Look first at an arginine. It sits on a helix of the target, an ABM domain-containing protein from Bacteria, with its positive charge within reach of the binder. What should a binder place opposite such a residue, and what should surround it?

The target sequence, which may be one domain of the protein: MVVKVMIKRKIKEGKAREVFALLNKFRSDAMNQRGYISGETLINHDDPMEILVVSMWQGMENWLKWKENPERLANETLLEKWLEGPTTYVSYVYSTYYAQFAKKK

The starting design, a minibinder of 86 residues: NKLFRRAVKRLFEDFAFQLEILLEIIAETKPSKKERKKYKKELIEDVKEFMKAARKFAKNNGIDDFDVDDEEEYFIELVEEFFEDN

This is the structural model for those sequences.
């Protein structure tokens, strides 16, 4: 079941260069992971310090394996010092899966 | 695979946007001569790392309908021209 993951970060004033450079590395590393499909980076229209990464994975297991990868976690710790507050993660599935997904209760 | 072909095209488009954003941020910070040289080198390395990952991703997913060398040259020229003009 394909999953879209929304990764939201708020950048500290004056740290945008460092954050975008590290986000490029995250993308390059994610492309090497099993089950990676695509990614894009968006900027909040009303707050240019708020960045949204939308990534697409073949399954939730693939995303979770990458999310918890030790090298990725080390880079997230480095990135944390340039952020206002914690990174947030929200995962979605396509509405075509609704019948299957809603039955998992 | 049609899904992965669209994914590769989007990845190149997103990288181009992110690279342009980085270049504008660097210009706004008005870097010293030493900083300009450092940032240029780091950005060229980022392009090469991205292109290495993109080649591997395309190969692993059976995608061979684009010229990766042309894309790498384009991104490198974008960086070099920026630092020549700014």
């Amino acid at each position: 079941m394909v999953v879209k993951v929304m990764i939201k970060r708020k950048i500290k004033e004056g740290k945008a260069r460092e954050v975008f450079a590290l986000l490029n590395k995250f993308r390059s590393d994610a492309m090497n992971q099993r089950g990676y499909i695509s990614g894009e980076t968006l900027i909040n229209h009303d707050d240019p310090m708020e960045i949204l990464v939308v990534s697409m994975w073949q399954g939730m297991e693939n995303w979770l394996k990458w999310k918890e990868n030790p090298e990725r976690l080390a880079n997230e710790t480095l990135l944390e010092k340039w952020l206002e507050g914690p990174t947030t993660y929200v995962s979605y599935v396509y509405s075509t899966y609704y019948a299957q997904f809603a039955k998992k209760k | 695979n049609k899904l992965f072909r669209r994914a590769v095209k989007r990845l190149f488009e997103d990288f181009a946007f992110q690279l342009e954003i980085l270049l504008e941020i660097i210009a706004e910070t008005k870097p010293s001569k030493k900083e300009r040289k450092k940032y240029k080198k780091e950005l060229i390395e980022d392009v090469k790392e991205f292109m290495k990952a993109a080649r591997k991703f395309a190969k692993n997913n059976g995608i061979d309908d684009f010229d990766v060398d042309d894309e790498e040259e384009y991104f490198i020229e974008l960086v070099e021209e920026f630092f020549e003009d700014n």

The arginine is Arg27 of the target. In the starting model, Asp14 of the binder forms a salt bridge with it, and Leu11 of the binder rests against it. Both belong to the binder's helix 1, which also crosses the target strand from Ile37 to Thr41 and the target helix around Arg17 and Phe20. The binder's helix 2 covers Met31 and Ser28 of the target.

Every structure here is a computer model, and every effect on binding is a prediction obtained by scoring those modelled interfaces, not a measurement. Each candidate is compared with the parent sequence, the best design so far, and replaces it only if predicted to bind better.

## Candidate 1: K56S

Lys56 lies on helix 2 of the binder, at the rim, where it only grazes Asn32 of the target. The mutation swaps a long, charged side chain for a short, neutral one. What happens to binding?

Prediction: the mutation is neutral, and the parent sequence stays as it is. Ser56 also just reaches Asn32. Probably little changes because neither side chain has much to do with the target.

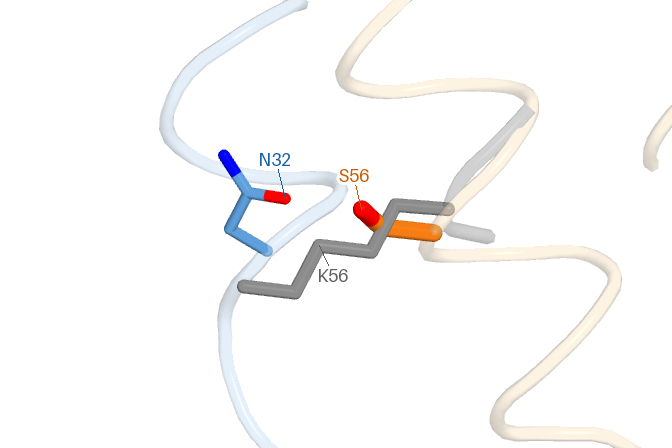
Close-up of K56S, with the old side chain in gray, the new one in orange and the target's Asn32 in blue. Each close-up shows one of several predicted models, with close polar atoms joined by dashes; the discussion ignores those that don't recur across predictions.

## Candidate 2: D14L

Asp14, on helix 1, forms the salt bridge with the target's Arg27. It also lies against Glu40 and hydrogen-bonds to the backbone of Thr41. Leucine is similar in size but carries no charge. How does the interface respond?

Prediction: this candidate is a far poorer predicted binder, and Asp14 is kept. The model gives no reliable placement for Leu14, so its new contacts can't be read. The likely reason is the lost charge: leucine can neither pair with Arg27 nor form the hydrogen bond.

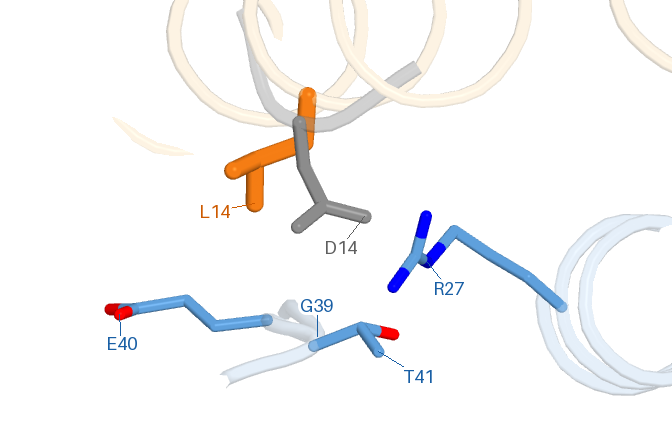
Close-up of D14L beside the target's Arg27, Gly39, Glu40 and Thr41.

## Candidate 3: A7L

Ala7 sits one helical turn before Leu11 and touches Ile37 and Ser38 on the target strand. Leucine offers more greasy surface, but takes more room. Which matters more here?

Prediction: A7L is predicted to bind worse, so Ala7 remains. Leu7 still meets Ile37 but no longer Ser38. Nearby, Phe4 loses its contact with Ile37, and Leu11 loses Gly39. This suggests that the larger side chain disturbs a close fit between helix and strand.

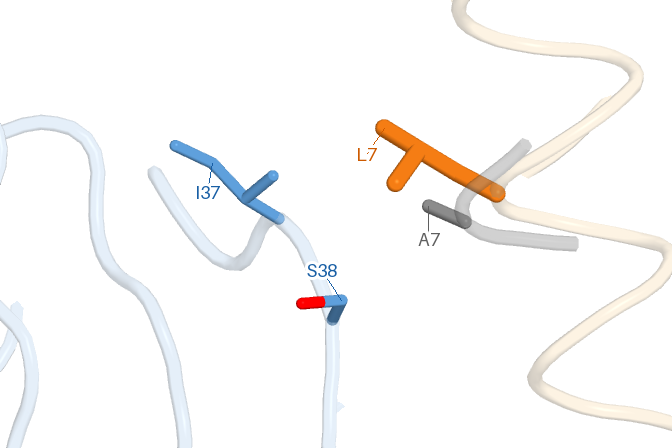
Close-up of A7L against the target's Ile37 and Ser38.

## Candidate 4: L11I

Leu11 is in the middle of helix 1 and touches five target residues: Arg27, Met31, Tyr36, Ser38 and Gly39. Isoleucine has the same number of atoms, branched closer to the backbone. Is the difference felt?

Prediction: hardly at all; the two are level by the score, and Leu11 stays. Ile11 keeps Met31, Tyr36 and Ser38 but gives up Arg27 and Gly39. Meanwhile the binder's Arg10 gains contact with Glu40, and Asp14 gains a hydrogen bond to Thr41. The similar size and greasiness of the two residues may explain the tie.

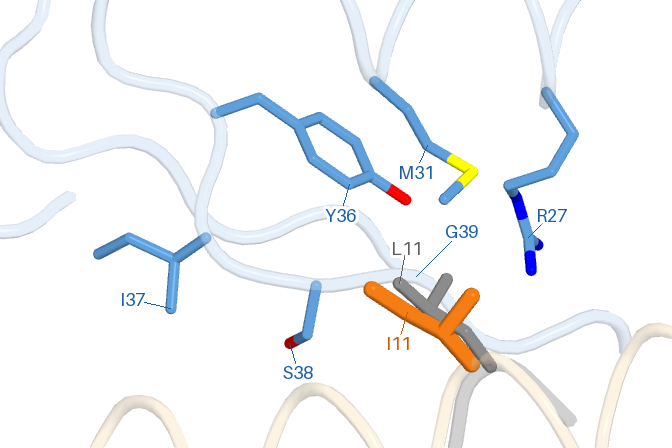
Close-up of L11I with the target's Arg27, Met31, Tyr36, Ile37, Ser38 and Gly39.

## Candidate 5: L22E

Leu22, further along helix 1, covers Arg17 and Phe20 on a target helix. Glutamate brings a negative charge close to a positively charged arginine. What would you expect?

Prediction: the mutation is deleterious, and Leu22 is retained. Glu22 hydrogen-bonds to Asn24 and to the backbone of Ala21 and still touches Phe20, but the model shows no contact with Arg17. A charged group beside greasy Phe20, without the arginine as partner, is a plausible cause.

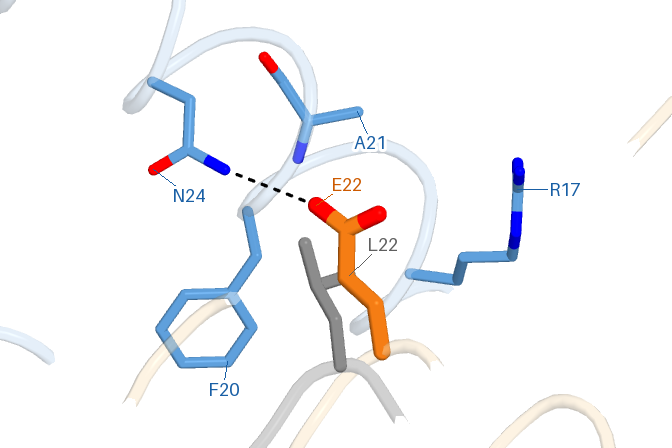
Close-up of L22E near the target's Arg17, Phe20, Ala21 and Asn24.

## Candidate 6: Y39R

Tyr39, on helix 2, lies against Arg17 of the target. The mutation puts a second arginine there, facing the first. Does this change the prediction?

Prediction: Y39R is neutral, and Tyr39 stays. Arg39 still lies along Arg17, although the two like charges are close. Elsewhere, Leu11 loses Gly39 and Gln18 loses its hydrogen bond to Thr41. One would expect some penalty from the charges; the contacts don't show why none appears.

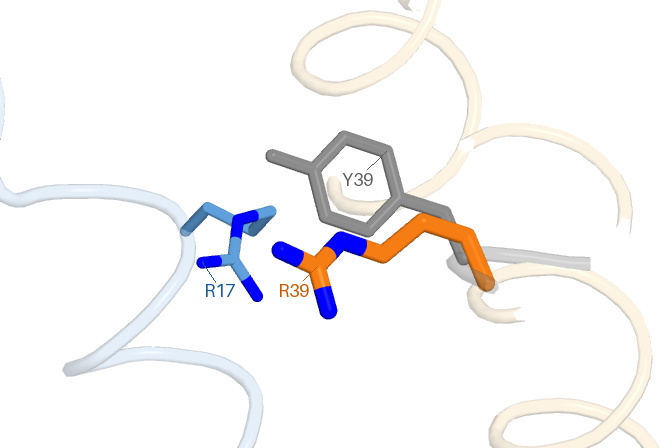
Close-up of Y39R facing the target's Arg17.

## Candidate 7: Q18N

Gln18 is on helix 1, where it touches Thr41 of the target and hydrogen-bonds to it. Asparagine has the same amide group on a side chain one carbon shorter. What does the shortening do?

Prediction: by the score, Q18N is superior, and it joins the parent sequence. Yet Asn18 comes only marginally near Asn24 and Thr41 in this model, and the hydrogen bond to Thr41 is gone. These contacts don't explain the gain, though the smaller size may suit the spot.

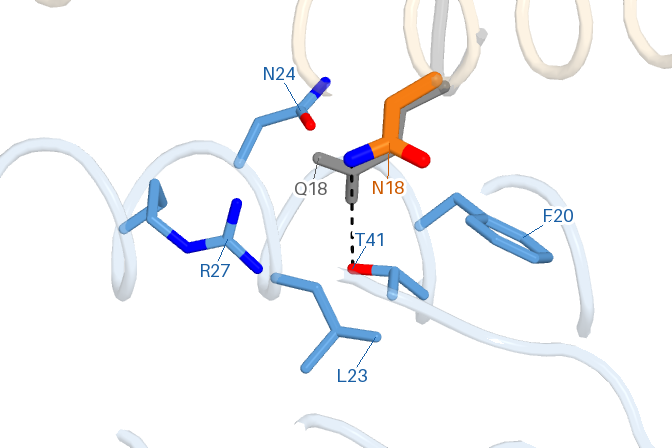
Close-up of Q18N among the target's Phe20, Leu23, Asn24, Arg27 and Thr41.

## Candidate 8: F50Y

Phe50, on helix 2, rests on Met31 of the target. Tyrosine keeps the aromatic ring and adds a hydroxyl group. How does the parent sequence, now with Asn18, take it?

Prediction: this candidate is predicted to bind worse, and Phe50 is kept. Tyr50 touches Met31 and also Arg27. Leu11 gains Arg27 but loses Ser38, Ile25 loses Phe20, and Asn18 gains a hydrogen bond to Asn24. The added polar group may fit poorly beside greasy Met31, but the mixed contacts leave this uncertain.

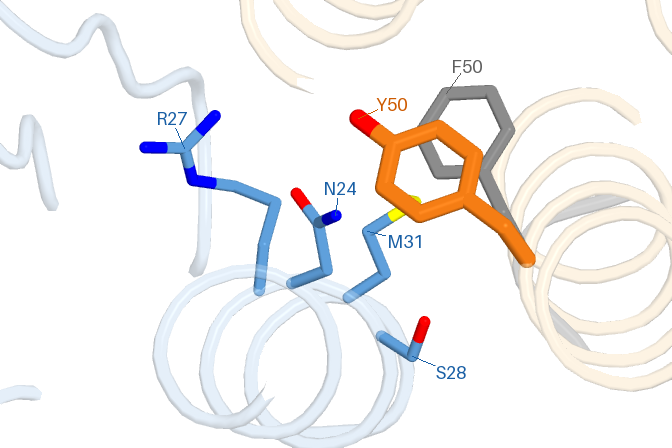
Close-up of F50Y by the target's Asn24, Arg27, Ser28 and Met31.

## Candidate 9: A53N

Ala53 follows Phe50 by about one turn of helix 2 and touches Ser28 and Met31. Asparagine is larger and can form hydrogen bonds, and the target has polar residues nearby. What is the net effect?

Prediction: A53N is far inferior by the score, so Ala53 stays. That comes despite modelled hydrogen bonds to Ser28, to its backbone and to Asn32, along with contact with Met31. Perhaps the place is too tight for a bigger, polar side chain, whatever bonds it makes.

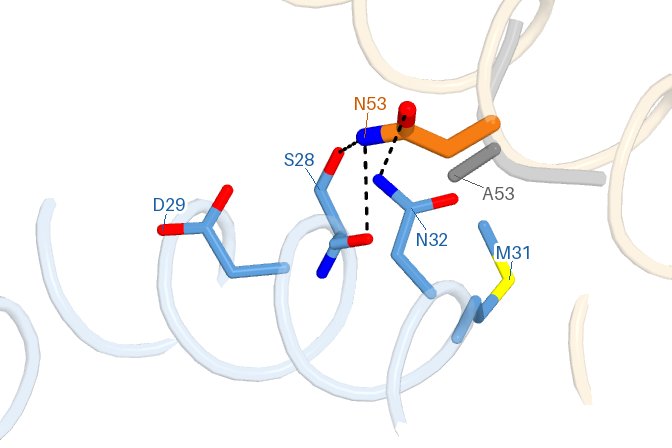
Close-up of A53N next to the target's Ser28, Asp29, Met31 and Asn32.

## Candidate 10: F57H

Phe57, near the end of the interface on helix 2, lies against Tyr36 and Ile37 of the target. Histidine is still aromatic, but smaller and polar. What follows from the exchange?

Prediction: the mutation is beneficial, and His57 enters the parent sequence beside Asn18. It holds on to Tyr36 and Ile37 and adds a hydrogen bond to the backbone of Ile37. A ring that can both stack and hydrogen-bond probably suits this edge of the strand.

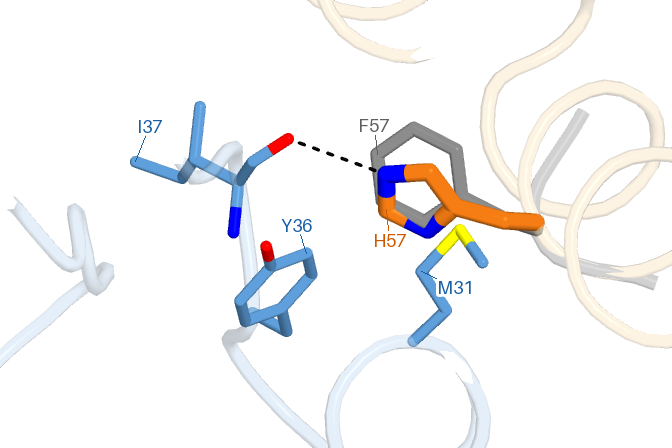
Close-up of F57H at the target's Met31, Tyr36 and Ile37.

## Candidate 11: A53N

The same mutation returns, now in a parent sequence with His57. Ala53 still touches Ser28 and Met31. Does the new neighbor on helix 2 alter the verdict?

Prediction: it doesn't; the candidate is again a far poorer predicted binder, and Ala53 remains. Asn53 hydrogen-bonds to Ser28 and to its backbone and touches Met31, this time without Asn32. The size and polarity of asparagine remain the likely problem, now in two backgrounds.

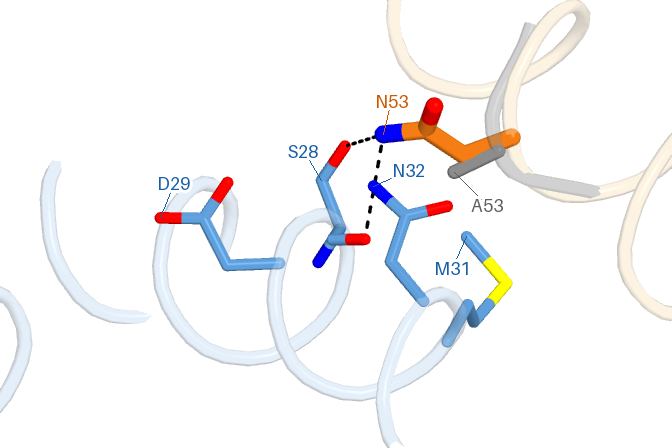
Close-up of A53N in the newer parent, with the target's Ser28, Asp29, Met31 and Asn32.

## Candidate 12: L22Q

Leu22 comes up again, touching Arg17, Phe20 and Ala21 of the target in the current model. Glutamine is about as long as glutamate, but neutral. How does it compare with leucine?

Prediction: L22Q is predicted to bind better, and Gln22 is carried forward. It keeps all three contacts and adds a hydrogen bond to Arg17. Ala7 gains Ile37, Arg10 gains Glu40 and Leu11 gains Arg27, while Ile25 loses Phe20. Plausibly, a neutral polar chain can serve both the arginine and its greasy neighbors, whereas Glu22 lost touch with Arg17.

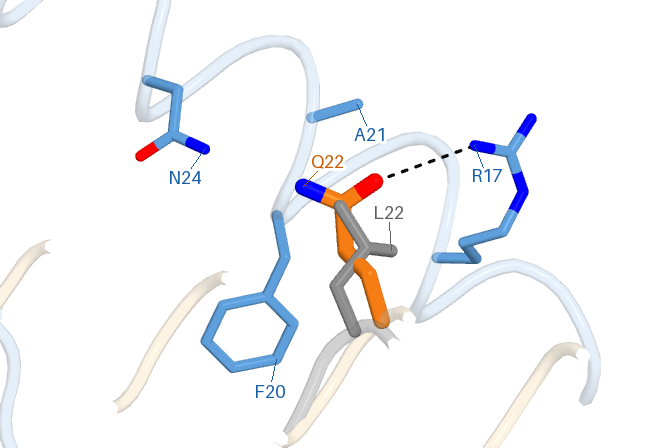
Close-up of L22Q over the target's Arg17, Phe20, Ala21 and Asn24.

## Candidate 13: F50Y

Here is tyrosine at position 50 once more, in a parent sequence that now has Asn18, Gln22 and His57. Phe50 still rests on Met31. Is the answer the same as before?

Prediction: not quite; F50Y is now neutral, and Phe50 stays. As before, Tyr50 touches Arg27 as well as Met31. The hydroxyl group seems to bring no net advantage, and the contacts don't reveal why the earlier penalty has faded.

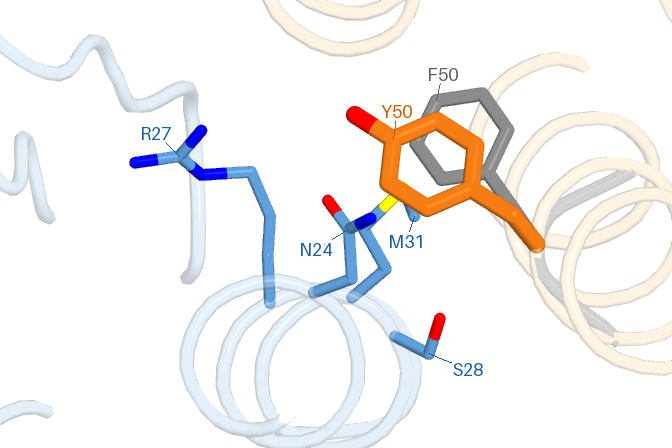
Close-up of F50Y in the newer parent, with the target's Asn24, Arg27, Ser28 and Met31.

## Candidate 14: A54F

Ala54, next to Ala53 on helix 2, touches Met31 of the target. Phenylalanine is far larger and aromatic. What does the extra surface do?

Prediction: no real change is expected, and Ala54 is kept. Phe54 also meets Met31 and no other target residue, while Ala7 loses Ile37. The added bulk seems to be tolerated without finding a new partner.

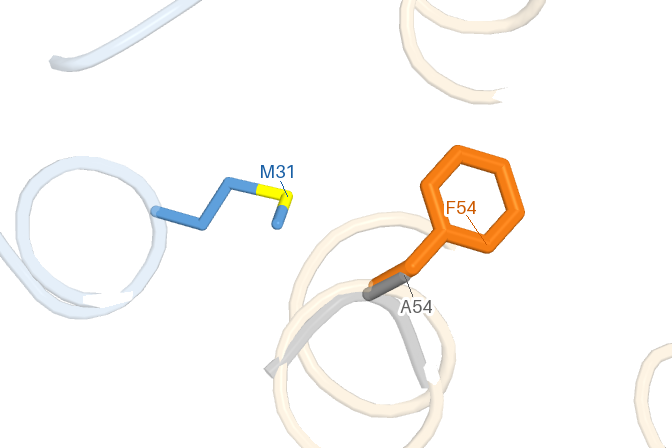
Close-up of A54F against the target's Met31.

## Candidate 15: F4Y

Phe4, near the start of helix 1, is only loosely in contact with Tyr36 and Ile37. Tyrosine adds a hydroxyl group to the same ring. Does that group count for anything?

Prediction: the two sequences are on a par by the score, and Phe4 stays. Tyr4 rests on Ile37 and hydrogen-bonds to Gln58 of the target. One polar contact at the edge of the interface may simply be worth little.

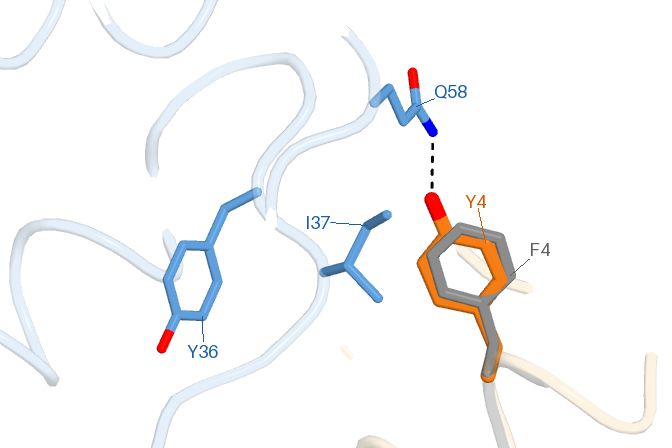
Close-up of F4Y with the target's Tyr36, Ile37 and Gln58.

## Candidate 16: N18H

In the current model Asn18 is better engaged than when it first appeared: it touches Phe20 and Asn24 and hydrogen-bonds to Asn24 and to the backbone of Phe20. Histidine is bigger and aromatic. What happens when it takes over?

Prediction: N18H is a poorer predicted binder, so Asn18 remains. His18 touches Phe20, Leu23, Asn24 and Thr41, with hydrogen bonds to the last two, but Gln22 loses its hydrogen bond to Arg17. The larger ring may crowd this part of helix 1.

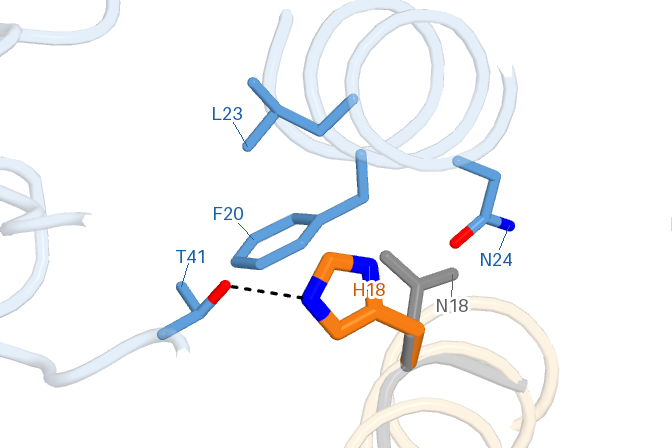
Close-up of N18H amid the target's Phe20, Leu23, Asn24 and Thr41.

## Candidate 17: L11H

Leu11 again touches Arg27, Met31, Tyr36, Ser38 and Gly39. This time a polar, aromatic histidine replaces it. How much does the center of helix 1 depend on leucine?

Prediction: the swap is neutral, and Leu11 stays. His11 keeps Met31 and Ser38 and hydrogen-bonds to the backbone of Gly39, but loses Arg27 and Tyr36. Around it, Leu3 gains Ile37, while Ala7 trades Ile37 and a backbone hydrogen bond for simple contact with Ser38. His57 exchanges its contact with Tyr36 for a hydrogen bond to that residue's backbone. Gains and losses may roughly cancel.

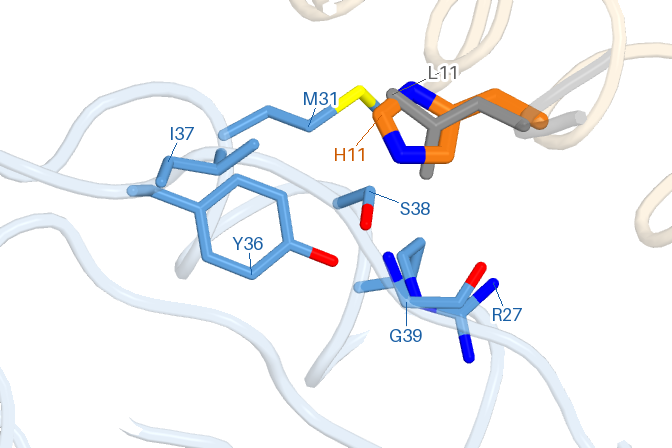
Close-up of L11H with the target's Arg27, Met31, Tyr36, Ile37, Ser38 and Gly39.

## The final design

The best design overall is the parent sequence carrying Q18N, F57H and L22Q. It is predicted to bind far better than the starting design, with a confidently modelled interface.

The final sequence: NKLFRRAVKRLFEDFAFNLEIQLEIIAETKPSKKERKKYKKELIEDVKEFMKAARKHAKNNGIDDFDVDDEEEYFIELVEEFFEDN

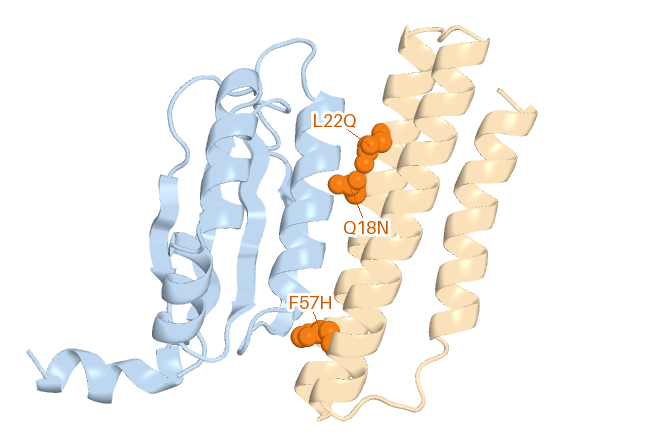
The whole final complex, with the target in pale blue, the binder in pale orange and the side chains that differ from the start as orange spheres.

## What this target wants from a binder

The predictions favor an acid opposite the target's Arg27. Asp14 fills that role, and its greasy replacement is among the worst candidates. Around Arg17 and Phe20, position 22 favors a neutral polar chain that can touch both: glutamine is predicted to beat leucine, and glutamate to fall behind it. At position 18, small asparagine is preferred to glutamine and histidine, though the contacts only partly say why.

Along the strand, position 7 favors alanine over leucine, and position 57 favors histidine, which pairs an aromatic ring with a hydrogen bond to the backbone of Ile37. Against Met31 and Ser28, position 53 should stay small: asparagine is strongly disfavored there twice, even with new hydrogen bonds. Phenylalanine at position 50 is a sound choice, since tyrosine is predicted to be worse in one background and no better in another.

Other positions are forgiving of the changes tried: 4, 11, 39, 54 and 56 all give neutral predictions. Position 11 touches many target residues, yet accepts leucine, isoleucine or histidine. Arg10 with Glu40, and Glu49 with Lys25, form salt bridges in the final model, but no mutation tests them.

What should be avoided, then? Chiefly, losing the charge at position 14, adding bulk at positions 7 and 53, and counting hydrogen bonds as if each one must improve binding.